Interviewer: The target is the anthranilate 1,2-dioxygenase ferredoxin subunit: MSWVAVCDISQVQEEFPFSAKVDNAEIGIFLVEDQYYALEDVCPHAYALLSQGFVEDGKVECPLHEAVFDIKTGKCLREPGGRDLKTYQTRVHDNQIEISLIEE

The starting minibinder is: MSEEEKAKRLARLIKMGVIEEMKKRPELKKARSHFVEFLYRLNNGKFSDNERLFERFKEKVRNDPRISESVKEKAIEFLEKLIKKSLEEVLRQ

The predicted pose of the binder on its target:
């Protein structure tokens, strides 16, 4: 299992998620209840970055289409979302947030 | 700072102020989607677009039947003042 460093923990706040491109994937890093979560950052309906939306109560709203997703699970919670988001395992190592690109 | 860097700085300051104000005045959450769109377009646009984007925000809020007239007025007045304050901060640097 390989881990890829994405950003420093200081670069992620609950109100300000972090957006990164890792290989060919656009990934959003979110902080919820002192835990980091990595999700597919492109909204399934149109090119808009979820990390640029509003985060509240562990949910993120797409900035353009009102779709809402659960950050912890990637589940689409509001009917226009179309599908669930891909998620990635995360860990913190030496103050870096790392992700595993190998799906489970 | 470049136009892009100033726009991102401005959007960050405004986002923080919007989050804080919605905690104090929960009725402003009725206009949440319009604040989110304004911030998204500002963050991905040019600093000089801020006036045009605010005009778009006002139009969208005024035409939203889900928002009471009182809340429309409050949201527009709040964002106008916040933009002015935030512009002064960005231009001071």
């Amino acid at each position: 299992m390989s881990w890829v460093a994405v950003c420093d923990i200081s670069q992620v706040q609950e109100e300000f998620p972090f957006s990164a491109k890792v290989d060919n994937a656009e990934i959003g890093i979110f902080l919820v209840e002192d835990q980091y979560y990595a999700l597919e950052d492109v909204c399934p309906h149109a090119y808009a970055l979820l990390s640029q939306g509003f985060v509240e109560d562990g949910k993120v709203e797409c900035p353009l289409h009102e779709a809402v997703f659960d950050i912890k699970t990637g589940k689409c919670l509001r009917e226009p979302g179309g599908r669930d988001l891909k998620t990635y395992q995360t860990r913190v190592h030496d103050n870096q947030i790392e992700i595993s690109l190998i799906e489970e | 700072m470049s136009e892009e860097e100033k726009a991102k700085r401005l959007a960050r300051l405004i986002k923080m102020g919007v989050i804080e104000e919605m905690k104090k005045r929960p009725e402003l959450k009725k206009a949440r989607s319009h604040f989110v769109e304004f911030l998204y377009r500002l963050n991905n646009g040019k600093f000089s677009d801020n006036e045009r984007l605010f005009e778009r925000f006002k139009e969208k809020v005024r035409n939203d039947p889900r928002i009471s007239e009182s809340v429309k007025e409050k949201a527009i007045e709040f964002l106008e003042k916040l933009i002015k304050k935030s512009l002064e901060e960005v231009l001071r640097q």

Designer: All structures and binding outcomes here are computed, not measured.

Interviewer: What does R to Y at binder position 41 do?

Designer: R41 only grazes the target's L64. The edit is predicted to diminish binding. The mutant has no reliable modelled placement, and so marginal a contact doesn't explain the loss.

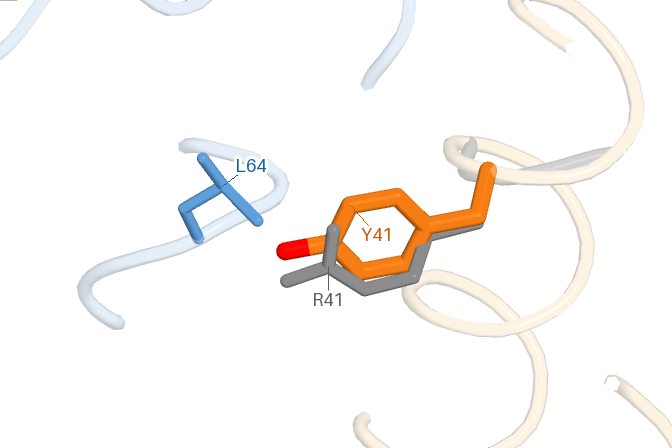
R to Y at position 41, overlaid on the earlier pose, with the old side chain gray, the new one orange and target L64 blue. The close-ups each come from a single predicted structure, whose polar contacts are dashed; some don't hold up in repeat predictions, and the text doesn't count them.

Interviewer: And R to Y at position 12, with N to K at position 43?

Designer: R12 rests against target F16, while N43 brushes target Q52. Together the edits are predicted to diminish binding. The docking becomes uncertain, and neither edit can be singled out.

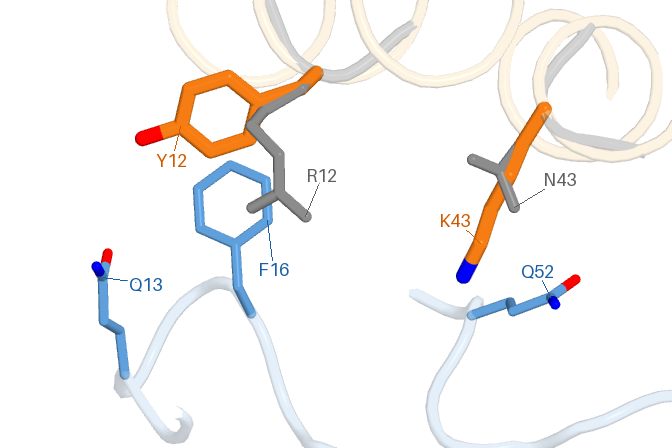
R to Y at position 12 and N to K at position 43, overlaid on the earlier pose beside target Q13, F16 and Q52.

Interviewer: What about K to A at position 15, plus M to F at position 16?

Designer: Both original residues touch target F16, and K15 also meets target F54 and hydrogen-bonds to the backbone of target E15. The pair is predicted to diminish binding, leaving no trustworthy pose. Alanine cannot make that side-chain bond, though the phenylalanine could also be responsible.

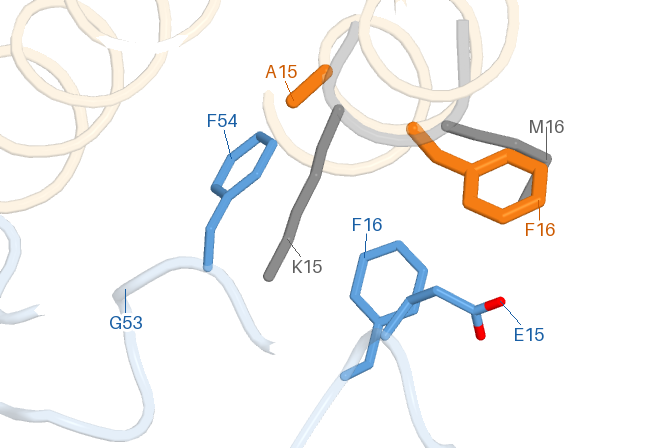
K to A at position 15 and M to F at position 16, overlaid near target E15, F16 and F54.

Interviewer: How does R to V at position 32 fare?

Designer: R32, on the second helix, lies against target F54 and forms a salt bridge with target E56. Valine is predicted to diminish binding. Its contacts are unresolved, but it probably lacks the necessary reach and charge.

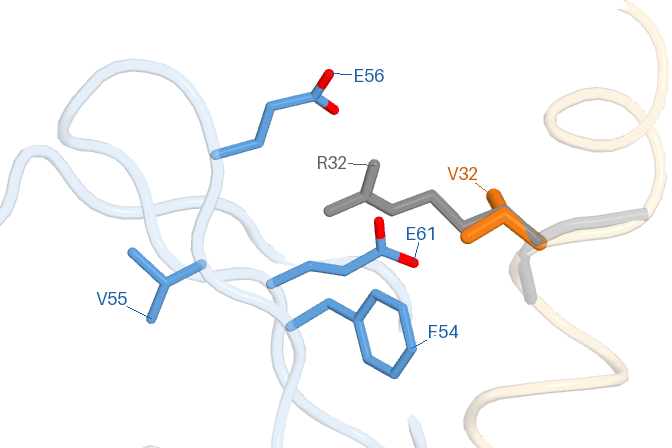
R to V at position 32, overlaid near target F54, E56 and E61.

Interviewer: And K to E at position 15?

Designer: This is the first-helix lysine touching target E15, F16 and F54. The charge reversal is predicted to diminish binding. No dependable complex emerges, perhaps because target E15 repels the glutamate.

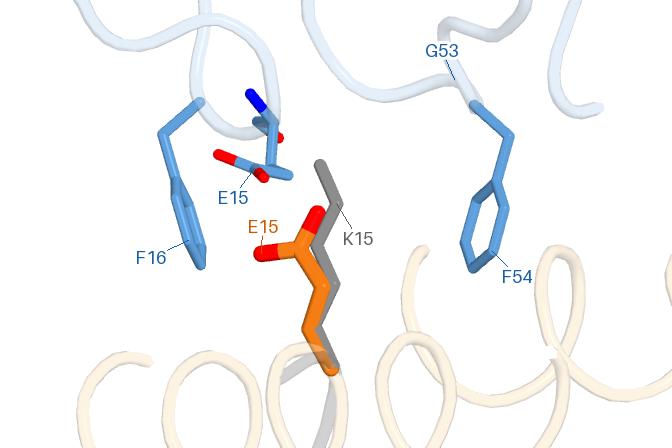
K to E at position 15, overlaid near target E15, F16 and F54.

Interviewer: What of E to V at position 37, with R to K at position 66?

Designer: E37 skims target P63, and R66, in a loop, just reaches target E66. The combination is predicted to diminish binding. The mutant's placement is unclear, and those light contacts offer little explanation.

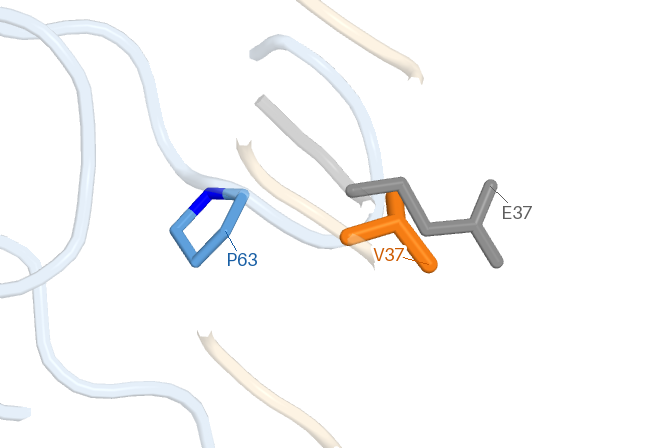
E to V at position 37, beside target P63.

Interviewer: What happens with R to I at position 32?

Designer: Again the edit replaces the arginine meeting target F54 and E56, and it too is predicted to diminish binding, with no settled pose. A larger hydrophobic group than valine apparently cannot replace arginine either.

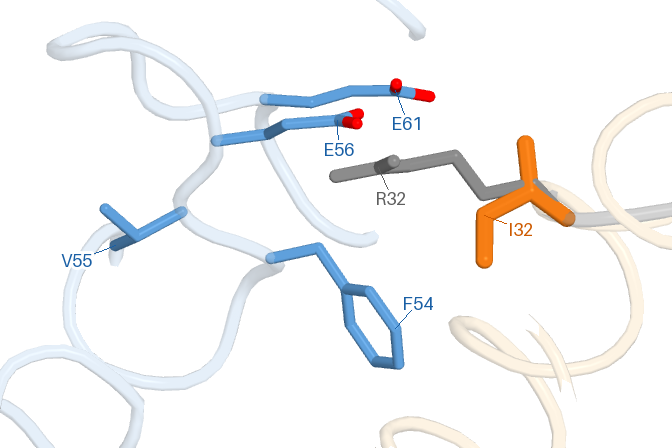
R to I at position 32, overlaid near target F54, E56 and E61.

Interviewer: And R to E at position 32?

Designer: Here an acid replaces the partner of target E56. It is predicted to diminish binding. The geometry is uncertain, but all three replacements remove a positive charge, which this acidic patch probably favors.

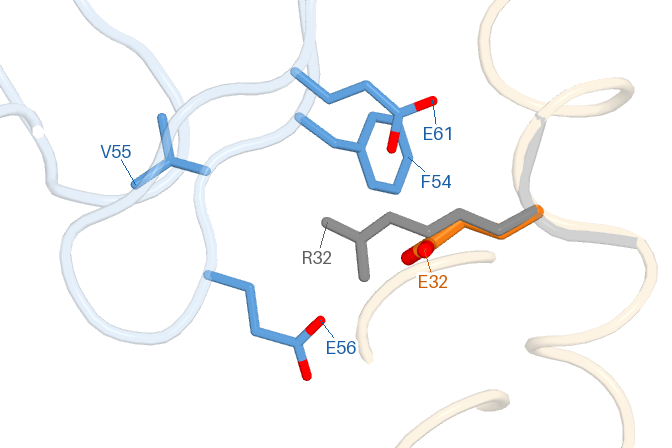
R to E at position 32, overlaid near target F54, E56 and E61.

Interviewer: How about L to F at position 79?

Designer: L79, on the fourth helix, has no consistent target contact. The edit is predicted to boost binding, so this mutant replaces the starting design as the template. F79 makes no steady contact either, but binder M22 now meets target F54, while binder K15, V18 and L39 leave it. The larger ring may act indirectly, adjusting how the helices pack.

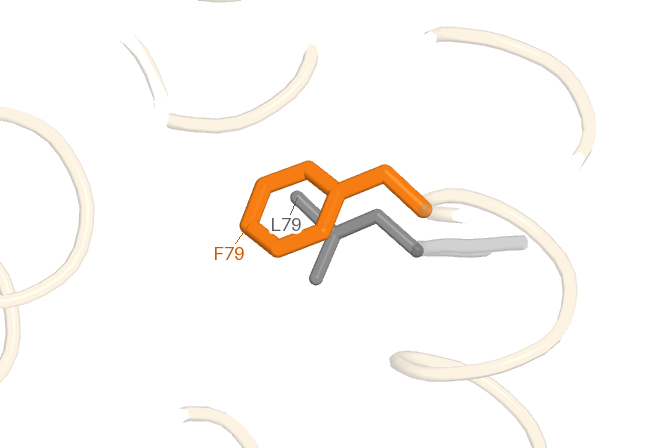
L to F at position 79, with no target residue near enough to draw.

Interviewer: On that template, what about M to F at position 16 and S to K at position 33?

Designer: M16 touches target F16, and S33 hydrogen-bonds to target E66. These edits are predicted to diminish binding, with no convincing docked arrangement. Either larger side chain might crowd the interface.

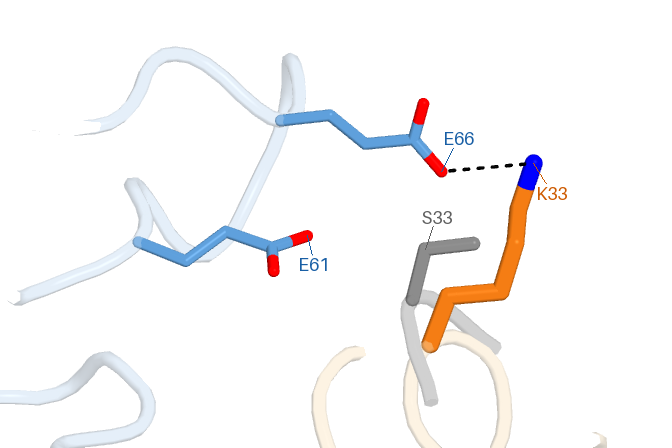
S to K at position 33, beside target E61 and E66.

Interviewer: And S to T at position 33, with R to S at position 41?

Designer: S33 has that bond to target E66, while R41 hardly reaches target L64. This pairing is predicted to diminish binding. Threonine keeps a hydroxyl, but without a credible pose the cause stays open.

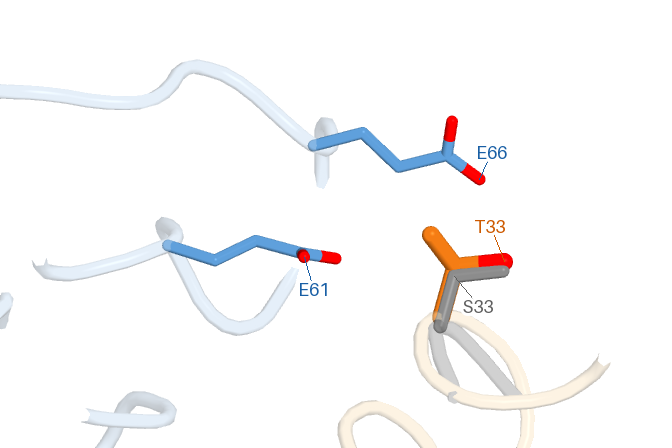
S to T at position 33, overlaid near target E61 and E66.

Interviewer: What do K to R at position 29 and V to F at position 36 do?

Designer: K29 forms a salt bridge with target E56, and V36 sits against target G53, F54 and P63. The edits are predicted to boost binding greatly, and both enter the template. R29 keeps the bridge and also touches target F54. F36 meets the same residues as valine, probably covering them more fully. Elsewhere, binder K23 pairs with target E15, and binder Y40 contacts target L49 and hydrogen-bonds to its backbone, although binder R32 loses its bridge to E56.

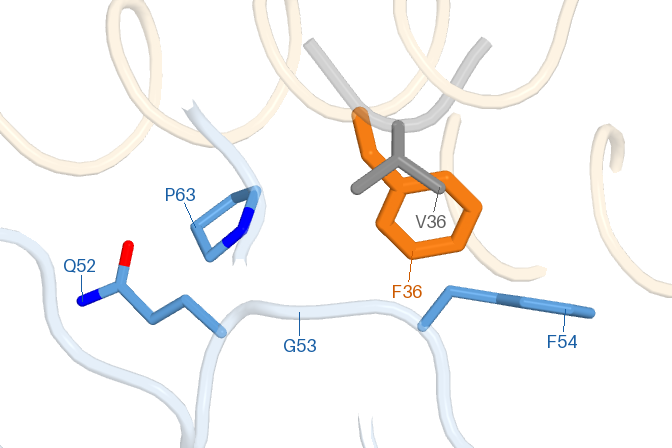
V to F at position 36, beside target G53, F54 and P63.

Interviewer: What about R to W at position 12, plus E to Y at position 37?

Designer: In this template, R12 leans on target F16 and E37 on target L64. The pair is predicted to diminish binding sharply. Both rings keep those partners, but binder Y40 loses its hold on target L49, and binder R29 leaves target F54. Added bulk at either site may shift the binder.

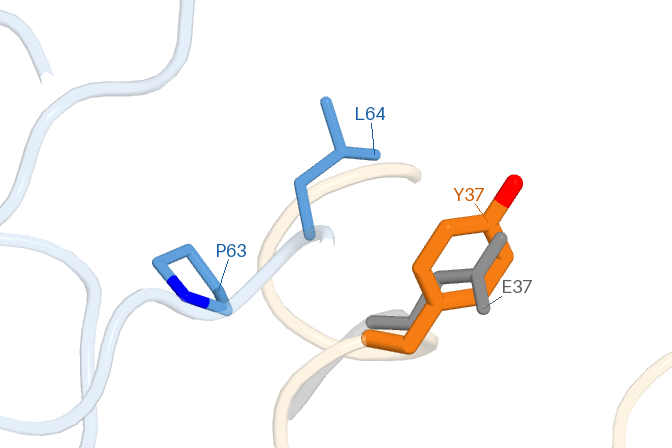
E to Y at position 37, beside target P63 and L64.

Interviewer: And R to K at position 29?

Designer: R29 contacts target F54 and E56. Restoring lysine leaves predicted binding about the same, and the template keeps arginine. K29 retains only the salt bridge, so the extra packing seems dispensable, which points to F36 as the source of the earlier gain.

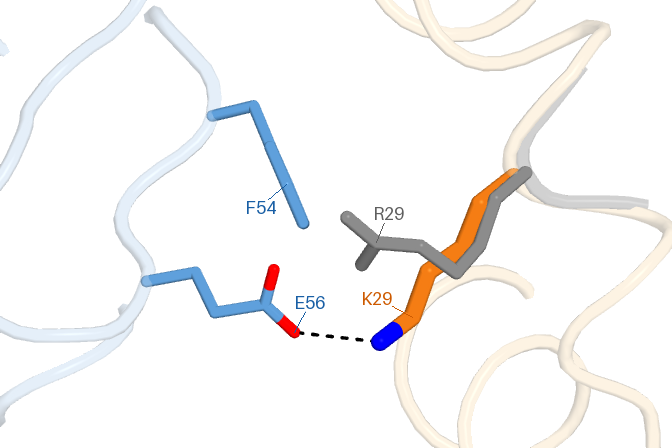
R to K at position 29, beside target F54 and E56.

Interviewer: How do S to A at position 33 and F to Q at position 36 fare?

Designer: S33 bonds to target E66, and F36 covers target G53, F54 and P63. The edits are predicted to diminish binding. A33 still touches E66 but loses the hydrogen bond. Q36 gains hydrogen bonds to target E61 and the F54 backbone, while binder K23 loses its salt bridge. The new polar contacts apparently cannot make up for the missing ring, hydroxyl or both.

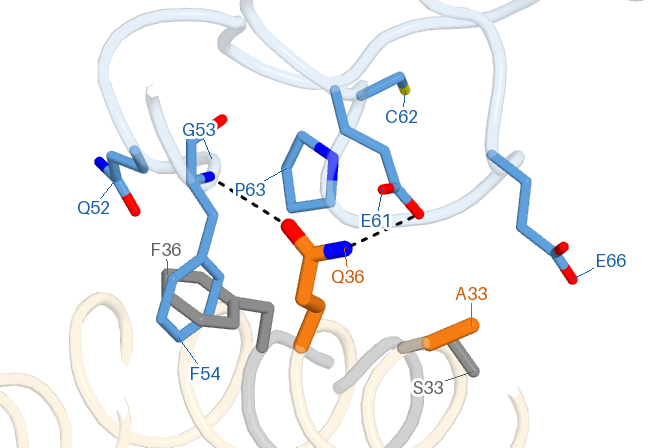
F to Q at position 36 and S to A at position 33, beside target F54, E61, P63 and E66.

Interviewer: What does R to H at position 12 do?

Designer: R12 lies against target F16. Predicted binding is essentially unchanged, and the template stays. Histidine touches the same ring, suggesting that this contact doesn't require arginine.

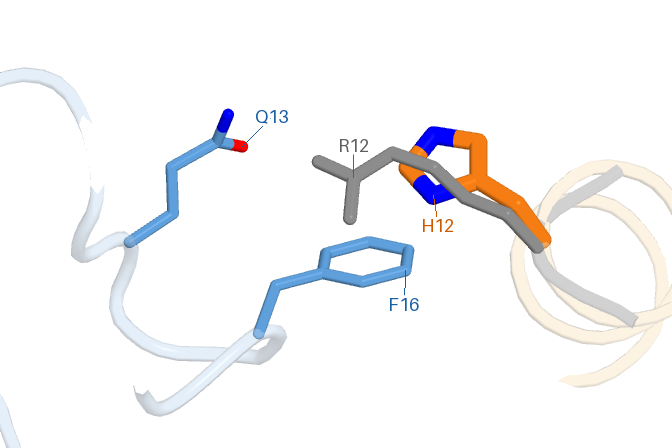
R to H at position 12, beside target Q13 and F16.

Interviewer: And N to Y at position 44?

Designer: N44 hydrogen-bonds to target Q52. Tyrosine is predicted to diminish binding. It rests against target L49 and Q52, but the bond disappears, as does the one from binder N43 to Q52. That glutamine seems to prefer compact polar partners.

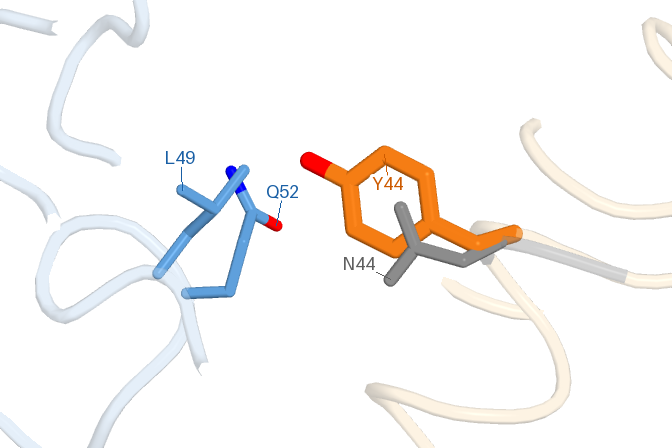
N to Y at position 44, beside target L49 and Q52.

Interviewer: What about E to K at position 37?

Designer: E37 touches target L64. The edit makes little difference to predicted binding and isn't kept. Lysine preserves the contact, probably because leucine meets the side chain's carbon portion whatever its charge.

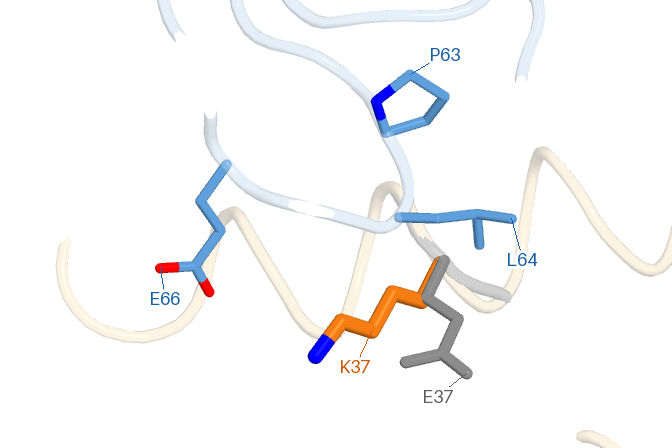
E to K at position 37, beside target P63, L64 and E66.

Interviewer: Which design is best overall?

Designer: The template carrying L to F at position 79, K to R at position 29 and V to F at position 36. Together these are predicted to boost binding greatly over the start, with a confidently modelled interface.

Its sequence is: MSEEEKAKRLARLIKMGVIEEMKKRPELRKARSHFFEFLYRLNNGKFSDNERLFERFKEKVRNDPRISESVKEKAIEFFEKLIKKSLEEVLRQ

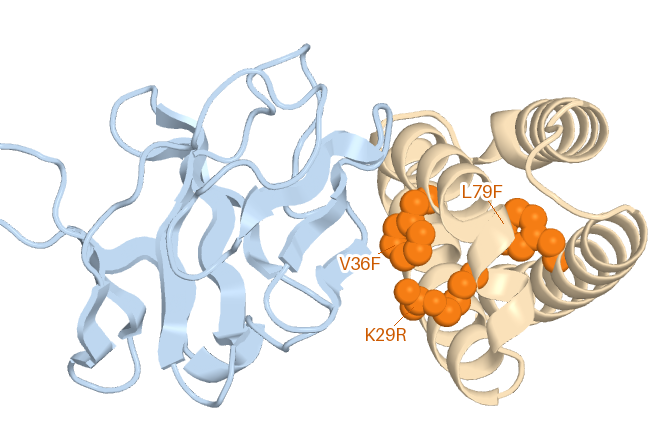
The final complex, with the target pale blue, the binder pale orange and side chains that differ from the start as orange spheres.

Interviewer: What does this target want from a binder?

Designer: The predictions favor an aromatic center, with binder F36 over target G53, F54 and P63, and binder Y40 reaching target L49 and L64. On the first helix, M16 and M22 cover target F16 and F54, while F79 seems to help from outside the interface.

Around that center, they favor positive side chains at binder positions 15, 23, 29 and 32, facing target E15, E56 and E61. The small polar S33, N43 and N44 supply hydrogen bonds to target E66 and Q52. Position 12 tolerates histidine, and positions 29 and 37 tolerate lysine.

They argue against acids at 15 or 32, branched hydrophobic residues at 32 and tyrosine at 44. Large rings at 12, 16 and 37 also look risky, though that evidence comes only from paired edits.